The starting design was an antibody Fv, with a heavy chain (HC) and a light chain (LC), modelled against a HipA N-terminal domain-containing protein from Actinomycetes.

Target sequence: MTDLEALRRVRGADVYKAGCLAASITRAKGGGTEFAYLPGYSGDPVASTLPVDAAPVISASGSVPAFFAGLLPEGHRLTVLRRAVKTSVNDELSLLLAVGADAPGDVQVYPSADSS

Starting design: VH: DVQLQESGPSLVKPSQTLSLTCSVTGDYLYVLPKSWIRKFPGNRLEYMGFVKYSGSTNYNPSLKSRISITRDTSKNQYYLDLNSVTTEDTATYYCANFPFAYWGQGTLVTVSA VL: DIVLTQSPATLSVTPGNSVSLSCRASQSIDPQLHWYQQKSHESPRLLIKYASKLLSGIPSRFSGSGSGTDFTLSINSVETEDFGMYFCQQEYKNKYTFGGGTKLEIK

The two are predicted to dock like this:
Amino acid sequence: MTDLEALRRVRGADVYKAGCLAASITRAKGGGTEFAYLPGYSGDPVASTLPVDAAPVISASGSVPAFFAGLLPEGHRLTVLRRAVKTSVNDELSLLLAVGADAPGDVQVYPSADSS
Amino acid sequence: DVQLQESGPSLVKPSQTLSLTCSVTGDYLYVLPKSWIRKFPGNRLEYMGFVKYSGSTNYNPSLKSRISITRDTSKNQYYLDLNSVTTEDTATYYCANFPFAYWGQGTLVTVSA
Amino acid sequence: DIVLTQSPATLSVTPGNSVSLSCRASQSIDPQLHWYQQKSHESPRLLIKYASKLLSGIPSRFSGSGSGTDFTLSINSVETEDFGMYFCQQEYKNKYTFGGGTKLEIK
Repeated sequence: MTDLEALRRVRGADVYKAGCLAASITRAKGGGTEFAYLPGYSGDPVASTLPVDAAPVISASGSVPAFFAGLLPEGHRLTVLRRAVKTSVNDELSLLLAVGADAPGDVQVYPSADSS
Repeated sequence: DVQLQESGPSLVKPSQTLSLTCSVTGDYLYVLPKSWIRKFPGNRLEYMGFVKYSGSTNYNPSLKSRISITRDTSKNQYYLDLNSVTTEDTATYYCANFPFAYWGQGTLVTVSA
Repeated sequence: DIVLTQSPATLSVTPGNSVSLSCRASQSIDPQLHWYQQKSHESPRLLIKYASKLLSGIPSRFSGSGSGTDFTLSINSVETEDFGMYFCQQEYKNKYTFGGGTKLEIK
């Protein structure tokens, strides 16, 4: 898919919990990401490790919080995905954006509409 | 850049199946679900359903017995089939991404004997 | 089922004046509410998502507020290009419904 490499230029993601927009993940300075609940969000936590009233979570160098990293494929499927996104470095947000809309369970992740 | 374009017949007879195509051009936007939304005479908007890249669907419960939304990822095309139409299905039909930030121009479909 | 009630149905305004458009939900929807503009013969255009977040490229005279059941779209110093239909839309718990719309027209 020639268009998947464009995900490396997407700056942010919308995180849905149980069909409600709950949080964002954005690229941070230094190559990591920031996860933060949206102001006014009062639904369930995205994960038990990500409580609603917690401060934003900064993840280092190419990473997303562990819950989201757990949504990525493993083994051969991860290798195929990295090739399709054309990333030679760890860029978990780009990988998450490629698969997040179809993630099993009640958490989905979409490229943010205002990040173009 | 993103473009969505609806195509299909402008006139359909009652009891027939309304079939429309949404053709999409743009970068990564095929990983976003594609939705059908219609606007009735009188300006009421109704969400009909969407299909994810994987083929999984979400349908408005009021239409679930009559609607099918499918896709052909090799053509980047998305299809609406609405069975057993009546004159109350006369509307302008839009395809849009989910979230509903990018919309096609819309196509008017009249259901008339 | 969540019903969105928009008021007024029609709002006449002289350019330069400010207006507020109301959207009321039949139950609490958190800030899971979005605002669209639709001008004659055009497709809907997303202005504001999750009650108050203005999209890139939308003029700063537009703003949104509210939570729970009561939401407001405000336009400071209405310009002639702002006339048209405005719709609110909710996406609470995988349900997607639109309000009936408010027509903003020149006084």

Numbering runs sequentially along each chain, and residues without an HC or LC label are the target's. All structures and binding effects here were computed, and none was measured.

The first HC loop lay against the target's N-terminal helix and Pro111, while the second reached Asp102. In the middle, HC Phe98 packed on Tyr16 and Tyr110, and LC Glu91 hydrogen-bonded to Tyr16. The LC also covered Gly19 to Leu21, and its framework residue LC Lys49 formed salt bridges with Asp14 and Asp114.

## Design 1: HC 28 and 31

Versus the starting design, HC Tyr28→His + HC Val31→Thr was predicted to bind worse. The tyrosine had spread across Ala6, Leu7, Val10 and Pro111, whereas histidine kept only Ala6. Threonine, like valine, merely grazed the target. Both substitutions added polarity beside a hydrophobic surface, a plausible reason for the decline.

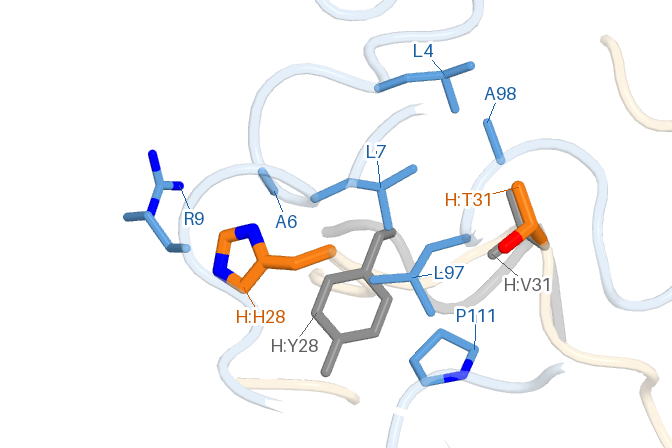
HC Tyr28→His + HC Val31→Thr near Ala6, Leu7 and Pro111, with old side chains gray, new ones orange and target residues blue. The close-ups each come from a single predicted structure, whose polar contacts are dashed; the text goes by what most predictions agree on, which may be fewer bonds.

## Design 2: HC 53

With HC Tyr53→Lys, predicted binding went up. Both side chains in this second-loop position only brushed Asp102, so no new contact explained the gain, though a positive charge near that carboxylate may have helped. This became the best design so far.

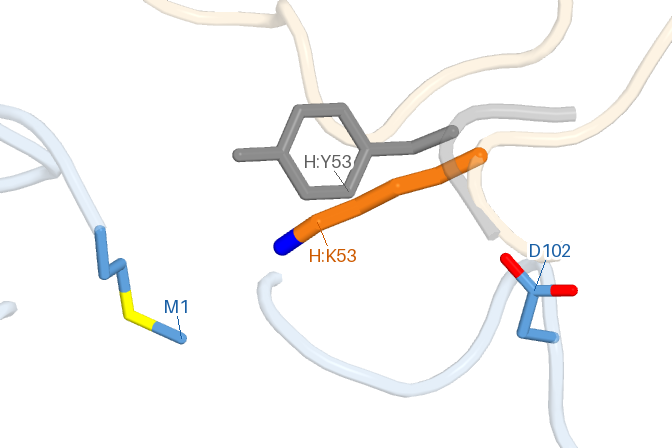
HC Tyr53→Lys beside Asp102.

## Design 3: HC 52 and LC 56

HC Lys52→Leu + LC Ser56→Gln was expected to weaken the complex greatly. The lysine had packed on Asp102 and hydrogen-bonded to the Ala101 backbone; leucine, whose side chain cannot donate such a bond, hardly reached either. Glutamine also lost the serine's packing on Asp114, so the damage could have come from both sites.

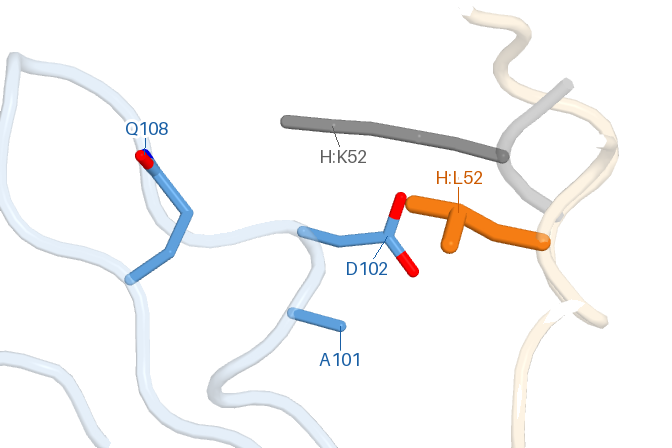
HC Lys52→Leu beside Ala101 and Asp102.

## Design 4: HC 52 and LC 91

The next design carried HC Lys52→Tyr + LC Glu91→Leu, and a large predicted impairment followed. It removed the side chains that had bonded to Ala101 and Tyr16. No reliable pose emerged, so I could not say what the replacements touched or which mattered more.

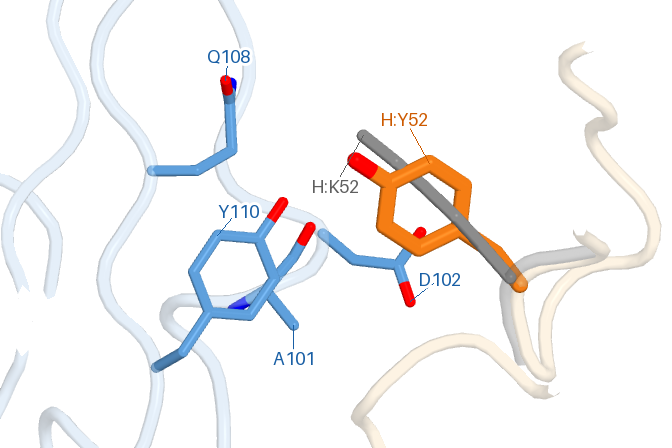
HC Lys52→Tyr near Ala101 and Asp102, laid onto the earlier design's pose.

## Design 5: HC 31 and LC 31

In silico, the predicted affinity of HC Val31→Tyr + LC Pro31→Ile was on par with the best design so far. The valine had packed on Ala98; tyrosine instead reached Asp3, Leu4 and Leu7, with backbone hydrogen bonds to the first two. Isoleucine covered Leu38, Gly40 and Tyr41, where proline had just skimmed Gly40. Losses elsewhere, including HC Pro99 against Tyr110, may have offset these gains, and neither substitution was kept.

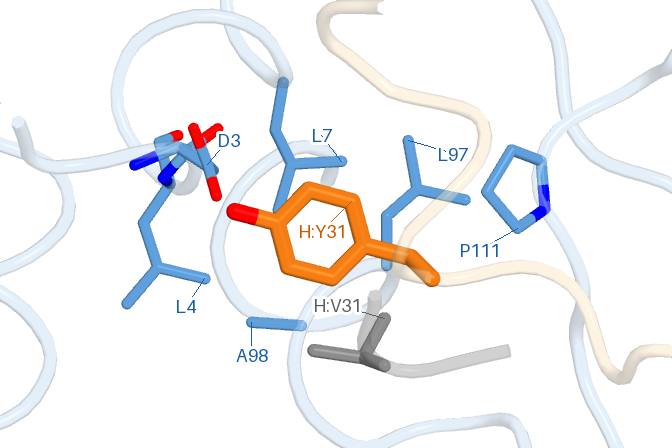
HC Val31→Tyr among Asp3, Leu4, Leu7 and Ala98.

## Design 6: HC 30

The HC Tyr30→Leu design was predicted to bind about as well as the best design so far. Tyrosine had hydrogen-bonded to Thr2 and packed on Thr2 and Leu4, while leucine rested on Asp3. The bond at the target's very tip was apparently dispensable, but the substitution was not adopted here.

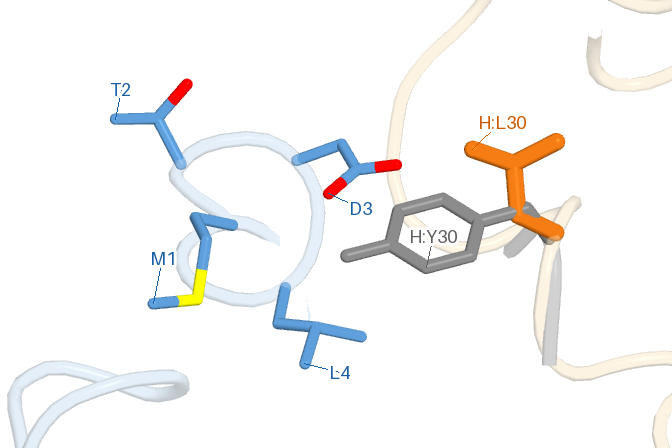
HC Tyr30→Leu beside Thr2, Asp3 and Leu4.

## Design 7: HC 33 and LC 91

Versus the best design so far, HC Pro33→Tyr + LC Glu91→Val was predicted to bind far worse. Proline had fitted against Ala101 and Tyr110, and glutamate had bonded to Tyr16. A bulky ring might crowd the first site, and valine could not make that bond, but without a dependable pose both explanations remained guesses.

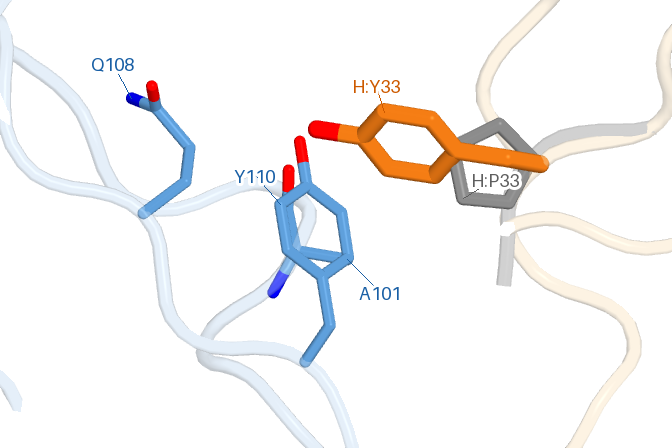
HC Pro33→Tyr near Ala101 and Tyr110, laid onto the earlier design's pose.

## Design 8: HC 30 and LC 55

With HC Tyr30→Ile + LC Leu55→Arg, computed binding stayed put. Isoleucine gave up the Thr2 bond and made only glancing contact there. Arginine, in the second LC loop, lost the leucine's packing on Asp114 without forming a salt bridge. Both positions seemed tolerant, and neither change was retained.

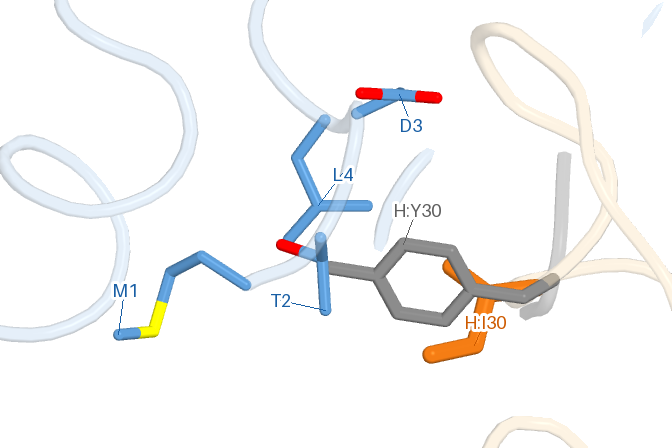
HC Tyr30→Ile beside Thr2 and Leu4.

## Design 9: HC 98 and LC 91

HC Phe98→Arg + LC Glu91→Leu was expected to weaken the complex severely. Phenylalanine had bridged the two central tyrosines, whereas arginine packed on and bonded to Tyr110 alone. Leucine lost the glutamate's bond and packing with Tyr16. Although LC Tyr50 picked up a bond to that tyrosine, losing both original partners probably cost more.

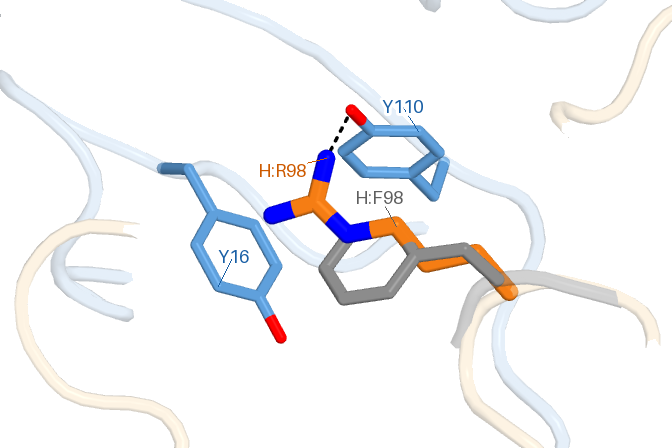
HC Phe98→Arg beside Tyr16 and Tyr110.

## Design 10: HC 30 and LC 91

The binder was changed by HC Tyr30→Leu + LC Glu91→His, with no net effect on predicted binding. Leucine again dropped the Thr2 bond. Histidine preserved both the hydrogen bond and the packing with Tyr16, suggesting that this site needed a suitable bonding partner more than a negative charge. The best design so far stood.

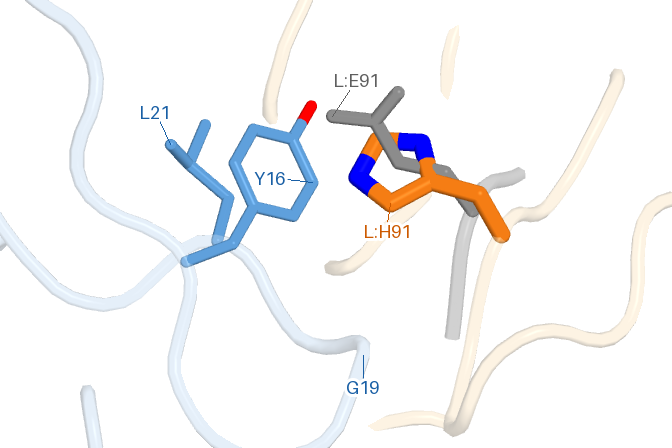
LC Glu91→His near Tyr16, Gly19 and Leu21.

## Design 11: LC 55

In silico, LC Leu55→Arg alone matched the predicted affinity of the best design so far. As before, packing on Asp114 gave way to faint contact with Ala113 and Asp114. Placing a positive charge near this acid was evidently not enough, and the leucine stayed.

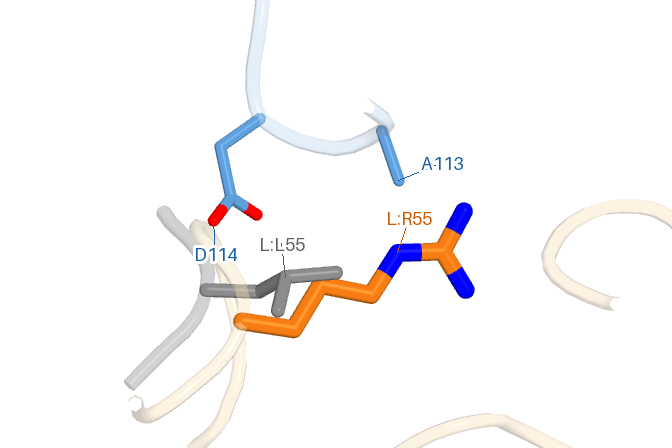
LC Leu55→Arg beside Ala113 and Asp114.

## Design 12: HC 30 and LC 30

The HC Tyr30→Leu + LC Asp30→Glu design was predicted to bind the target better. Leucine held no steady contact. In the best design so far, the aspartate had only skimmed Gly40; glutamate, one carbon longer, hydrogen-bonded to Ser42, as aspartate had in the starting model. Since the leucine alone had been neutral, glutamate was the likelier contributor. Both were carried forward.

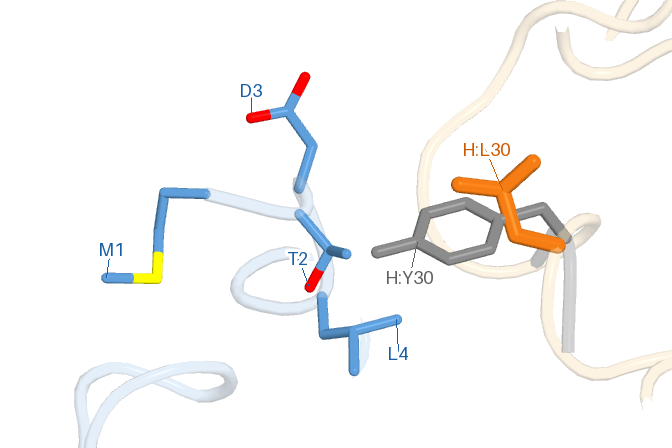
HC Tyr30→Leu near Thr2, Asp3 and Leu4.

## Design 13: HC 27 and LC 51

Versus the best design so far, HC Asp27→Pro + LC Ala51→Val was predicted to bind better. Proline touched Ala6 more lightly than aspartate had, and neither alanine nor valine held a target contact, so direct contacts did not explain the gain. The loops may have settled differently: HC Lys53 gained a backbone bond to Asp102 and LC Tyr50 bonded to the Pro39 backbone, although the HC Lys52 bond to Ala101 and the LC Lys49 bridge to Asp114 disappeared. Both substitutions were kept.

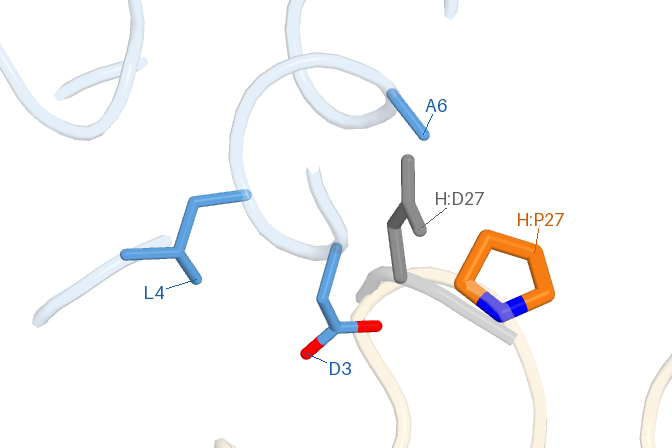
HC Asp27→Pro near Asp3, Leu4 and Ala6.

## Design 14: HC 52

With HC Lys52→His, predicted binding went down. Histidine packed on Asp102, as lysine had, and even restored the Ala101 bond. However, HC Pro33 lost its packing on Tyr110, and HC Phe98 on Tyr16. Every design replacing this lysine had fared worse, which suggested that its charge or flexibility mattered more than that bond.

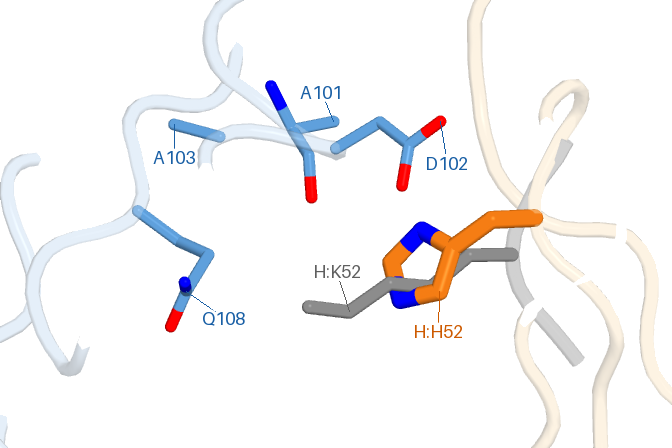
HC Lys52→His beside Ala101 and Asp102.

## Design 15: LC 56

LC Ser56→His was expected to weaken the complex. Serine had sat against Asp114, which the larger ring scarcely touched, and LC Tyr50 traded its bonds to the Pro39 and Tyr41 backbone for one to Asp14. Together with the earlier glutamine, this hinted that a small residue fitted best.

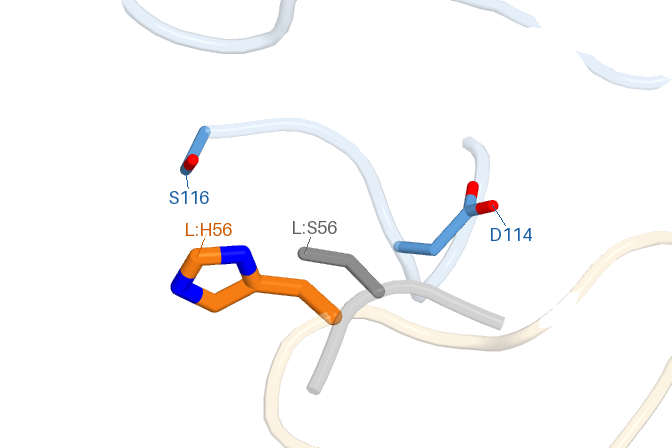
LC Ser56→His beside Asp114 and Ser116.

## Design 16: LC 55 and 91

The substitutions LC Leu55→Tyr + LC Glu91→Lys brought a large predicted impairment. The leucine had been marginal, but the glutamate now bonded to Tyr16 and the Leu21 backbone and packed on Cys20. Lysine cannot accept hydrogen bonds as glutamate and histidine can, a plausible cause, though no trustworthy pose was obtained and the tyrosine may have contributed.

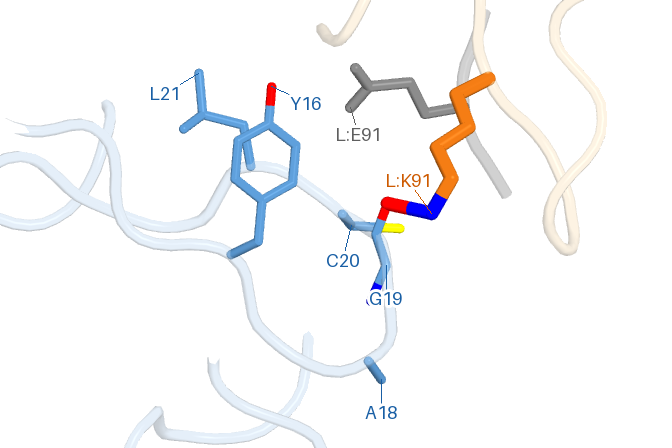
LC Glu91→Lys near Tyr16, Cys20 and Leu21.

## What the predictions favored

Design 13 was the best overall, with a confidently modelled interface and far better predicted binding than the start. It carried HC Asp27→Pro + HC Tyr30→Leu + HC Tyr53→Lys + LC Asp30→Glu + LC Ala51→Val.

Final design: VH: DVQLQESGPSLVKPSQTLSLTCSVTGPYLLVLPKSWIRKFPGNRLEYMGFVKKSGSTNYNPSLKSRISITRDTSKNQYYLDLNSVTTEDTATYYCANFPFAYWGQGTLVTVSA VL: DIVLTQSPATLSVTPGNSVSLSCRASQSIEPQLHWYQQKSHESPRLLIKYVSKLLSGIPSRFSGSGSGTDFTLSINSVETEDFGMYFCQQEYKNKYTFGGGTKLEIK

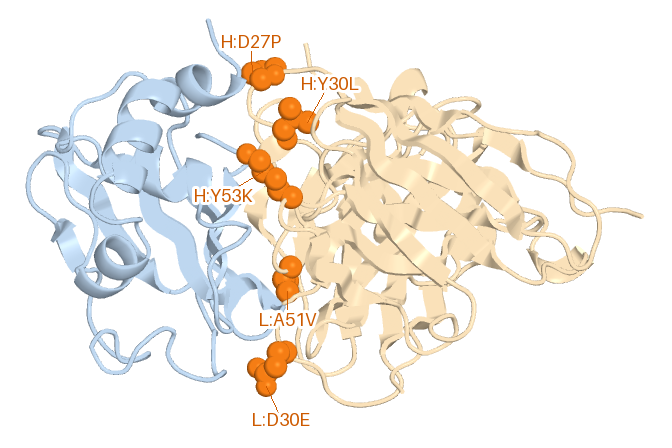
The final complex, with the target pale blue, the binder pale orange and side chains that differ from the start as orange spheres.

The predictions favored keeping the core around Tyr16 and Tyr110: an aromatic ring at HC 98, compact proline at HC 33, and a hydrogen-bond acceptor, glutamate or histidine, at LC 91. Around it, they favored tyrosine at HC 28 over the hydrophobic patch, lysines at HC 52 and 53 beside Asp102, glutamate at LC 30 for Ser42, and small serine at LC 56. LC Lys49 and LC Tyr50 also anchored the modelled interface but were never varied, while HC 30 and LC 55 tolerated some change.

They argued against replacing HC Lys52, enlarging LC Ser56, or putting aliphatic or lysine side chains at LC 91, although the evidence for that last position came entirely from paired substitutions.